Client: Which surface of the target does this nanobody cover? The target is the thiamine biosynthesis protein ThiS from Xanthomonadales: MKIEVSLFGAFRDFEPDALVALEIPAASRVSDLRRALSAHGSAHWVGFKQGLMERSAFASATCILRDHEPLPEGERIVVLPPVGGG

The starting nanobody is: QVQLQESGGGLVQAGSSLRLACAATGSINDNTILGWYRQAPGKQRGMVAIIDYGGDTLYADSVKGRFTISRDNAKNTVYLQMNSLKPEDTATYYCHALQLGDEDSGEPFTLYWGQGTQVTVSS

In silico complex, binder last:
Amino acid sequence: MKIEVSLFGAFRDFEPDALVALEIPAASRVSDLRRALSAHGSAHWVGFKQGLMERSAFASATCILRDHEPLPEGERIVVLPPVGGG
Amino acid sequence: QVQLQESGGGLVQAGSSLRLACAATGSINDNTILGWYRQAPGKQRGMVAIIDYGGDTLYADSVKGRFTISRDNAKNTVYLQMNSLKPEDTATYYCHALQLGDEDSGEPFTLYWGQGTQVTVSS
Repeated sequence: MKIEVSLFGAFRDFEPDALVALEIPAASRVSDLRRALSAHGSAHWVGFKQGLMERSAFASATCILRDHEPLPEGERIVVLPPVGGG
Repeated sequence: QVQLQESGGGLVQAGSSLRLACAATGSINDNTILGWYRQAPGKQRGMVAIIDYGGDTLYADSVKGRFTISRDNAKNTVYLQMNSLKPEDTATYYCHALQLGDEDSGEPFTLYWGQGTQVTVSS
């Protein structure tokens, strides 16, 4: 499945459009997205630390998503980091 | 524990402005994202705007250019300035706080909600 992630807060400056597109297995969960985005960040983002991703939340347009939930179909997801560390 | 109290809702005509406020009390820290969701009867709840401690913002597409979120970190209060209101903005508006951090749970956050304030925009 193709998923677009909007980058917020500390993630915003890692990409010029504050947006990243990922290809992940169908029927993936939010935890699978967290791993895929963390792998992307480790490969491409200068200064990225796994602790930032581990302390971040994911949200859809309607709710804050829990790691065990399936990814919502056809929705843009935003990653929400803590401020001041990571 | 965090408690959220909304104010500023009301009945206005289309094209008018309103300013919502939400005072947050309790264990607020700099890892708390404040924001507004809304829900109209028969519709899904949707994000309106969020703002982090550093002032970074995100808006729903339907309100960009019309609504402005801000926060006063000294008062732990988040505001929503709503301009050019339309009948489709009619909803119950809920303040929310998303508290991120180094929790040991399986979830990296705690979520708090206000009781809601009604905004009604007549044509």

Consultant: It covers a largely hydrophobic patch of strands and loops, including the target's F8, I64 and L80 through V83, bordered by R12, R55 and R66. Numbering is sequential along each chain, with no antibody scheme. All structures and binding changes here come from computation, not from laboratory measurement.

Client: In the binder, D30 in CDR1 grazes target V83, and L100 in CDR3 rests on target P81 and P82. Do D30R and L100F together compromise binding?

Consultant: No, they are a large predicted improvement, and this mutant becomes the working design. F100 keeps both prolines and adds target R55, S56, A57 and L80, while R30 still only grazes V83. Binder T57 loses a backbone hydrogen bond to target R12. The aromatic ring probably fills its site better, though the mutations are not tested separately.

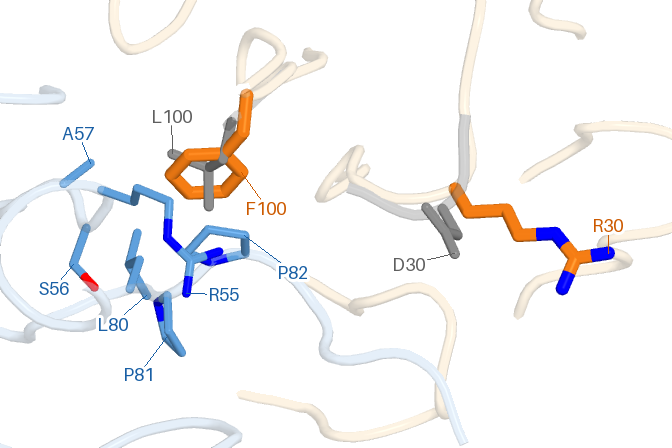
L100F and D30R with target R55, A57 and L80 through P82, showing old side chains in gray, new ones in orange and target residues in blue. Throughout, dashed lines are the polar contacts of just the one model drawn; the text goes by what most predictions agree on, which may be fewer bonds.

Client: R30 lies at the edge of target V83, and I50 in CDR2 sits against target F8 and L80. How does R30E with I50V compare with the working design?

Consultant: Its predicted affinity falls short. E30 skims target V83 and G85, while V50 loses L80 and hardly reaches F8. Valine may be too short for this hydrophobic spot, although the charge reversal could also contribute.

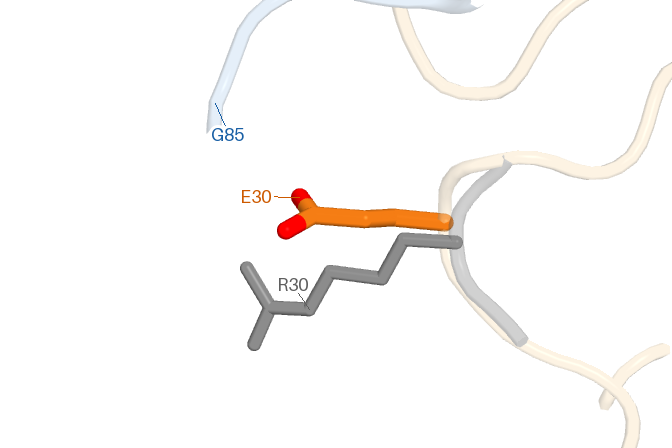
R30E beside target G85.

Client: I33 in CDR1 brushes target F8, L80 and P81, while F100 spans target R55 through A57 and L80 through P82. Does I33V with F100M hurt binding?

Consultant: Yes, predicted binding suffers greatly. V33 has no lasting contact, M100 holds only the prolines, and binder L98 loses target L80. A flexible methionine seems a poor substitute for the broad ring.

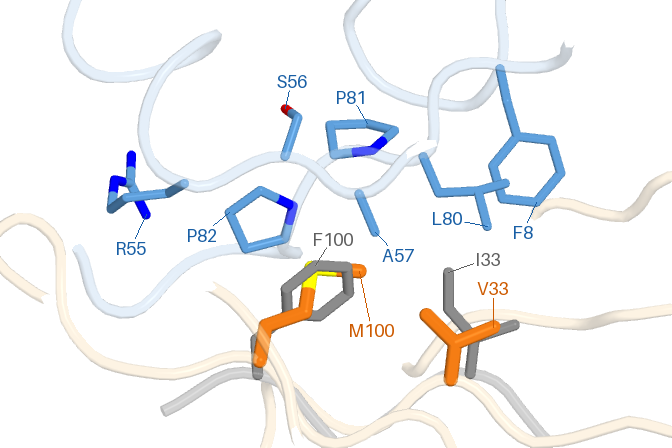
F100M and I33V with target F8, R55, A57 and L80 through P82.

Client: N31 in CDR1 hydrogen-bonds to the backbone of target V83. D56 in CDR2 leans on target F8 and forms a salt bridge with R12. Suppose N31D and D56S were present. Would this be a poorer binder?

Consultant: No, it is predicted to be about as good, so the working design stays. D31 keeps the hydrogen bond and adds packing with target P82 and a salt bridge to R55. S56 keeps F8 but loses R12. One salt bridge may offset the other, or neither may matter much.

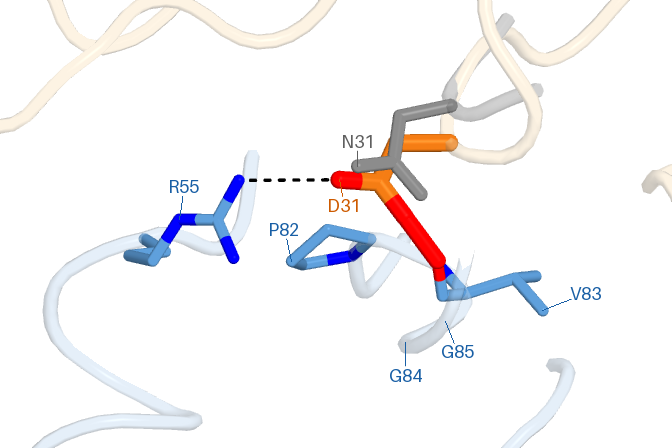
N31D with target R55, P82 and V83.

Client: In CDR2, T57 lightly touches target F8 and R12, and L58 lies against F8 and V78. Do T57F and L58I compromise binding?

Consultant: Yes, they weaken it in the prediction. F57 only grazes F8, and I58 keeps both of leucine's partners. The contacts do not clearly explain the decline.

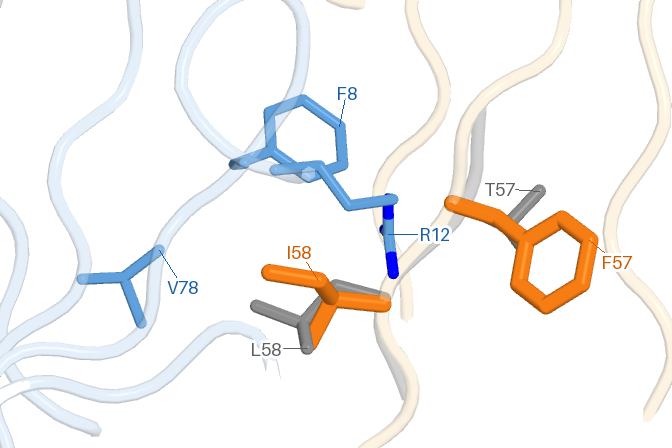
L58I and T57F with target F8, R12 and V78.

Client: L98 in CDR3 meets target L80, and F100 bridges the target's R55 region and proline pair. How does the L98W and F100D mutant compare in affinity?

Consultant: It is predicted to fall far short, with no reliable placement on the target from which to read contacts. Tryptophan may crowd the interface, and aspartate would bring a charge into a largely nonpolar site. Either could be responsible.

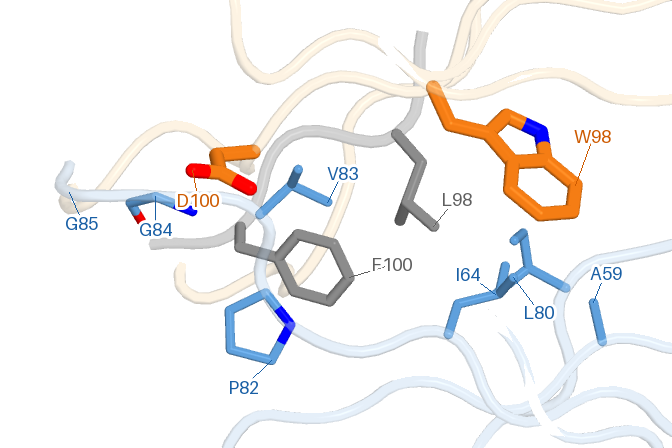
F100D and L98W with target I64, L80, P82 and V83.

Client: In CDR2, I50 contacts target F8 and L80, Y53 meets V83, D56 engages F8 and R12, and L58 covers F8 and V78. Does combining I50M, Y53F, D56T and L58F hurt binding?

Consultant: Yes, computed binding is far worse. M50 keeps only L80, F53 loses steady contact, T56 gives up the salt bridge, and F58 retains its partners. Several changes around target F8 may add up to a poor fit, but no single mutation can be blamed.

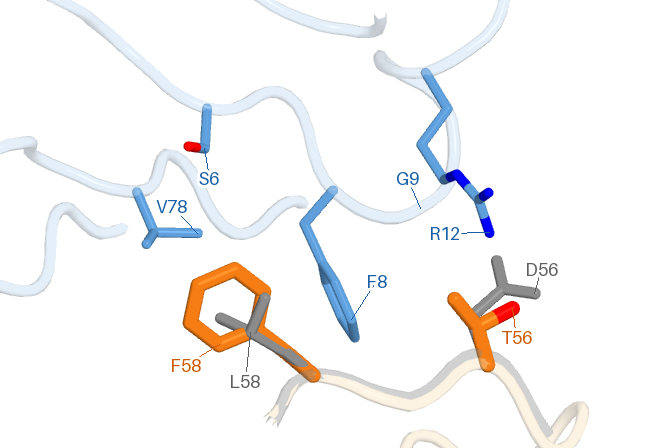
D56T and L58F with target F8, G9, R12 and V78.

Client: D56 and, more faintly, T57 touch target F8 and R12. L98 meets target L80, and F100 covers the site beside the prolines. Would D56N, T57D, L98W and F100V make a poorer binder?

Consultant: Yes, a far poorer one by prediction, and its position on the target is uncertain. This again enlarges residue 98 while removing the ring at 100, which suggests trouble in CDR3 without clearing the CDR2 mutations.

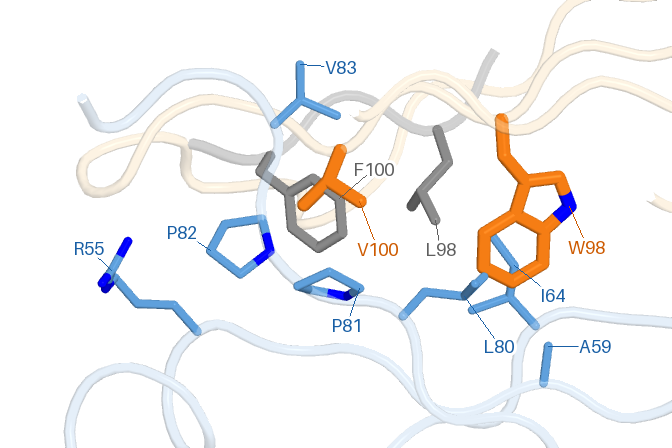
F100V and L98W with target R55, I64 and L80 through V83.

Client: D56 pairs with target R12, and F100 reaches from the prolines across to target R55. Do D56K and F100L compromise binding?

Consultant: Yes, modelled binding is weaker. K56 lies against target F8 and G9 without the salt bridge, and L100 reaches only A57, P81 and P82. Leucine's smaller footprint is a likely cost, and a positive charge near R12 may be another.

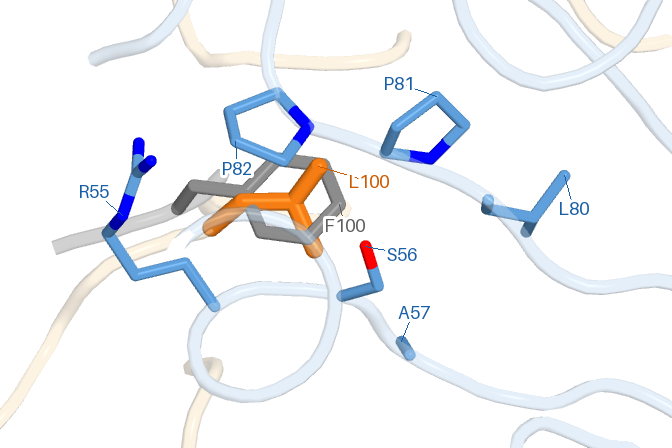
F100L with target R55 through A57 and L80 through P82.

Client: N31 bonds to the backbone of target V83, while G101, P108 and T110 in CDR3 have no stable contact in the working design. How does a mutant with N31D, G101L, P108L and T110N compare?

Consultant: It is predicted to bind better and becomes the working design, carrying all four forward. D31 keeps the hydrogen bond and adds target P82, and L108 settles against target R55. L101 and N110 make no steady contact. Arginine's long side chain offers a surface that leucine can pack along, so the added packing plausibly helps, though no mutation is isolated.

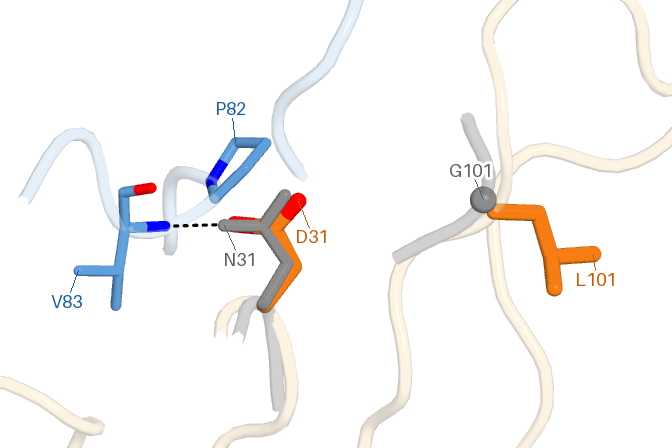
N31D and G101L with target P82 and V83.

Client: R30 still grazes target V83, and L108 now rests on target R55. Does R30L with L108D hurt binding?

Consultant: Yes, it is expected to. L30 skims target V83 and G84, and D108 finds no steady partner despite the nearby arginine. Binder I50 also loses target L80, and binder F109 its hydrogen bond to target R66. Some contacts form elsewhere, but they apparently do not make up for these losses.

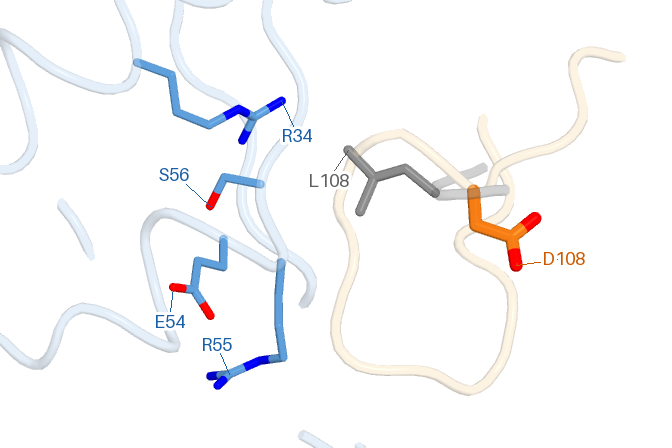
L108D with target R34, E54, R55 and S56.

Client: L58 covers target F8 and V78, and E103 in CDR3 lies against target R55. Suppose L58V and E103W were present. Would binding be poorer?

Consultant: Yes, it is predicted to be poorer. Both new residues keep the same partners, but binder I50 loses target F8. Valine, like isoleucine earlier, branches close to the backbone and may fit position 58 less well, although each comes with a second mutation.

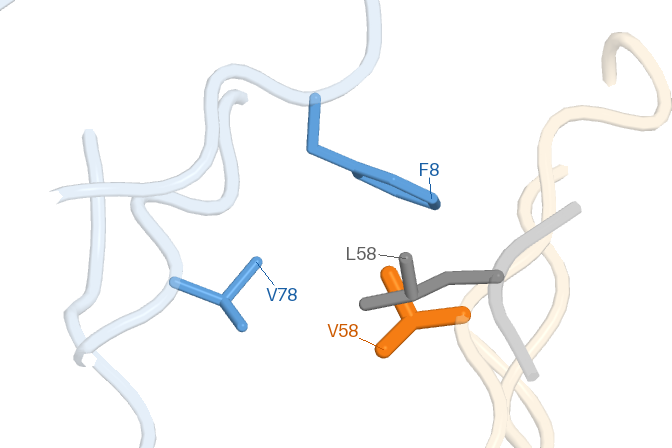
L58V with target F8 and V78.

Client: R30 has only a glancing contact with target V83, as I33 has with target F8, L80 and P81. Do R30N and I33T compromise binding?

Consultant: No, predicted binding roughly matches the working design, which is retained. N30 still grazes V83, and T33 has no steady partner. Binder Y37 gains target T62 as binder D31 loses target P82. Both mutated positions seem peripheral enough to accept these small polar residues.

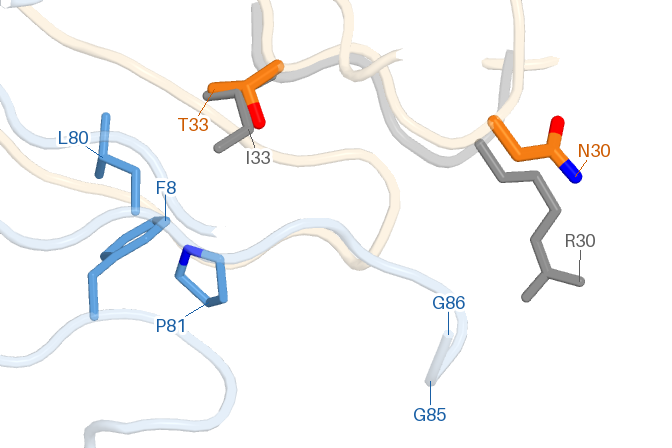
R30N and I33T with target F8, L80, P81 and G85.

Client: I50 sits against target F8 and L80, and G54 in CDR2 just reaches target V83. How does I50M with G54L compare in affinity?

Consultant: It comes out ahead in the prediction, and both mutations join the working design. M50 keeps L80 but leaves F8, while L54 makes fuller contact with V83. Giving that valine a hydrophobic partner may explain the gain. I50M also appears in an earlier, much weaker mutant, so its own effect remains uncertain.

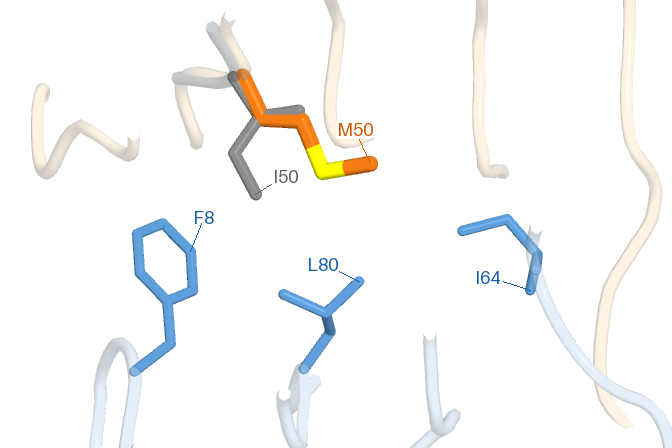
I50M with target F8, I64 and L80.

Client: Y53 now only brushes target V83, and L108 leans on target R55. Do Y53H and L108Q hurt binding?

Consultant: Yes, computed binding drops. H53 keeps the faint contact, while Q108 trades the R55 packing for a hydrogen bond to the backbone of target E54. Such a bond must compete with water and may be worth less than the packing it replaces.

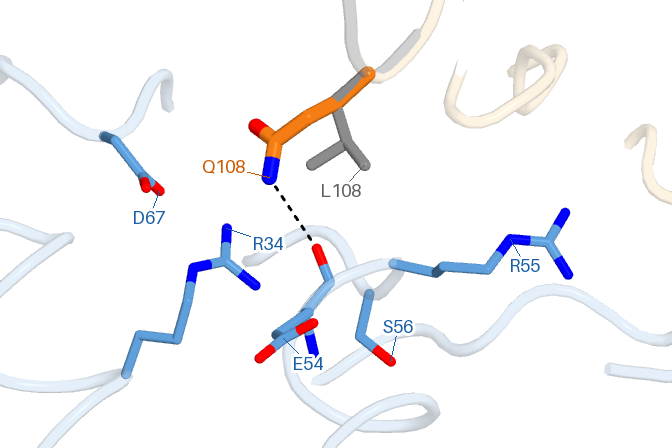
L108Q with target E54, R55 and S56.

Client: D56 engages target F8 and R12. F109 in CDR3 nestles against target A57, I64 and R66, with a backbone hydrogen bond to R66. Would D56Q and F109G make a poorer binder?

Consultant: Yes, a far poorer one is predicted, with no dependable bound arrangement. Glycine removes the ring and loosens the loop. Since an earlier mutant tolerates losing the D56 salt bridge, F109G is the likelier cause, though that is an inference.

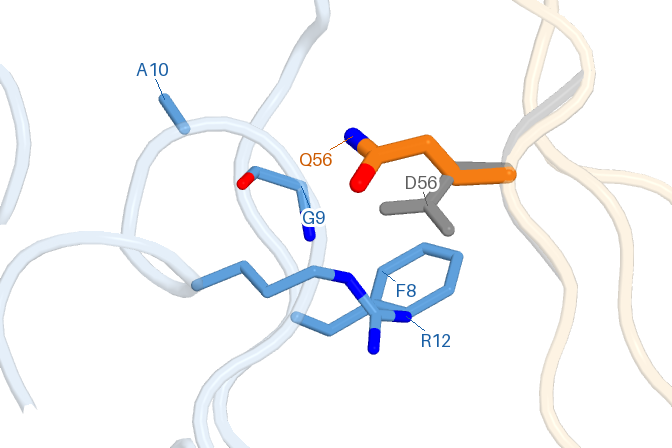
D56Q, laid onto the earlier design's pose, with target F8, G9, A10 and R12.

Client: L98 contacts target I64 and L80, and L108 contacts target R55. Do L98I and L108I compromise binding?

Consultant: Yes, predicted binding declines. I98 keeps I64 but loses L80, while I108 still meets R55. Binder F100 picks up target L80, apparently without compensating. Leucine and isoleucine are the same size, so shape probably matters at one or both positions.

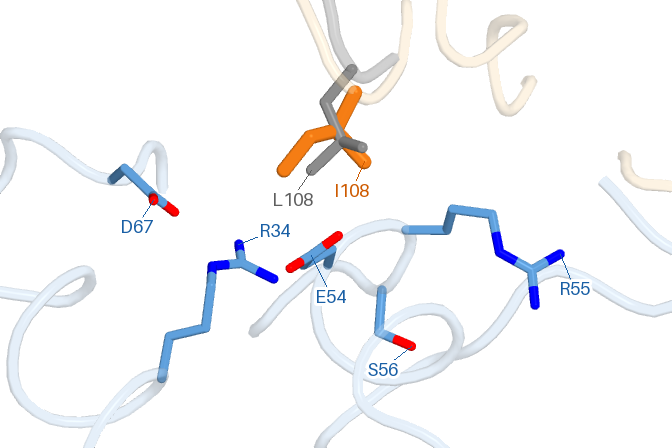
L108I with target E54, R55 and S56.

Client: D52 in CDR2 lies against target F8 and V83, and F109 against target A57, I64 and R66. How does D52L with F109I compare with the working design?

Consultant: Its predicted affinity is far lower, and the complex is too uncertain to assign contacts. Isoleucine may fail to replace the flat ring, or D52 may help shape CDR2. The two effects cannot be separated here.

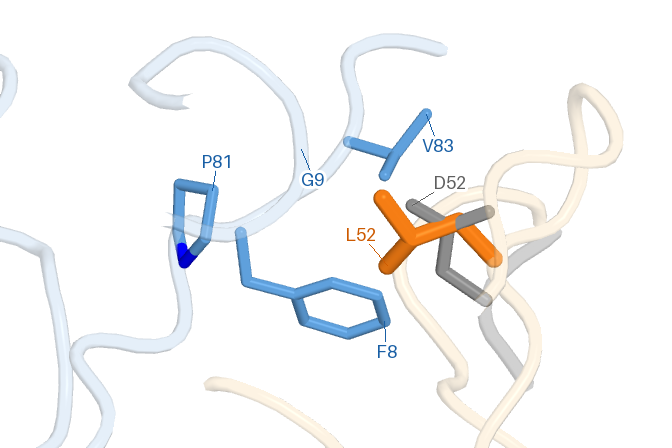
D52L with target F8, G9, P81 and V83.

Client: Which design is best overall?

Consultant: The working design carrying D30R, N31D, I50M, G54L, L100F, G101L, P108L and T110N. It is predicted to bind far better than the start, with a confidently modelled interface. Its sequence is: QVQLQESGGGLVQAGSSLRLACAATGSINRDTILGWYRQAPGKQRGMVAMIDYLGDTLYADSVKGRFTISRDNAKNTVYLQMNSLKPEDTATYYCHALQFLDEDSGELFNLYWGQGTQVTVSS

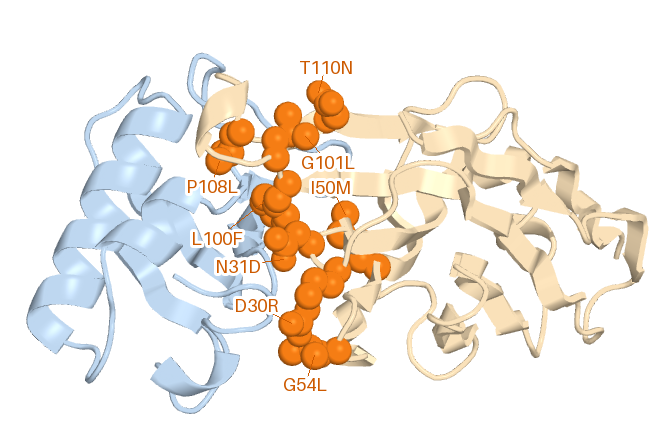
The whole final complex, with the target pale blue, the binder pale orange and side chains that differ from the start as orange spheres.

Client: What does this target want from a binder?

Consultant: The predictions favor two aromatic anchors in CDR3: F100 between target R55 through A57 and the proline pair, and F109 against target A57, I64 and R66. Around them they favor leucines, with binder L98 on target I64 and L80, L108 on R55, L58 on F8 and V78, and L54 on V83. Position 50 appears to suit a hydrophobic side chain long enough to reach target L80.

Polar contacts complete the preferred interface. Binder D31 bonds to the backbone of target V83 and G84, framework M47 pairs its backbone with target A61, and binder D56 and E107 form salt bridges with target R12 and R66, respectively. Binder positions 30 and 33 allow some variation.

The predictions argue against replacing either phenylalanine, putting tryptophan at 98 or a polar residue at 108, and assuming that isoleucine or valine can stand in for leucine. Every mutant combines changes, so these preferences are inferred, with the most consistent support for phenylalanine at 100.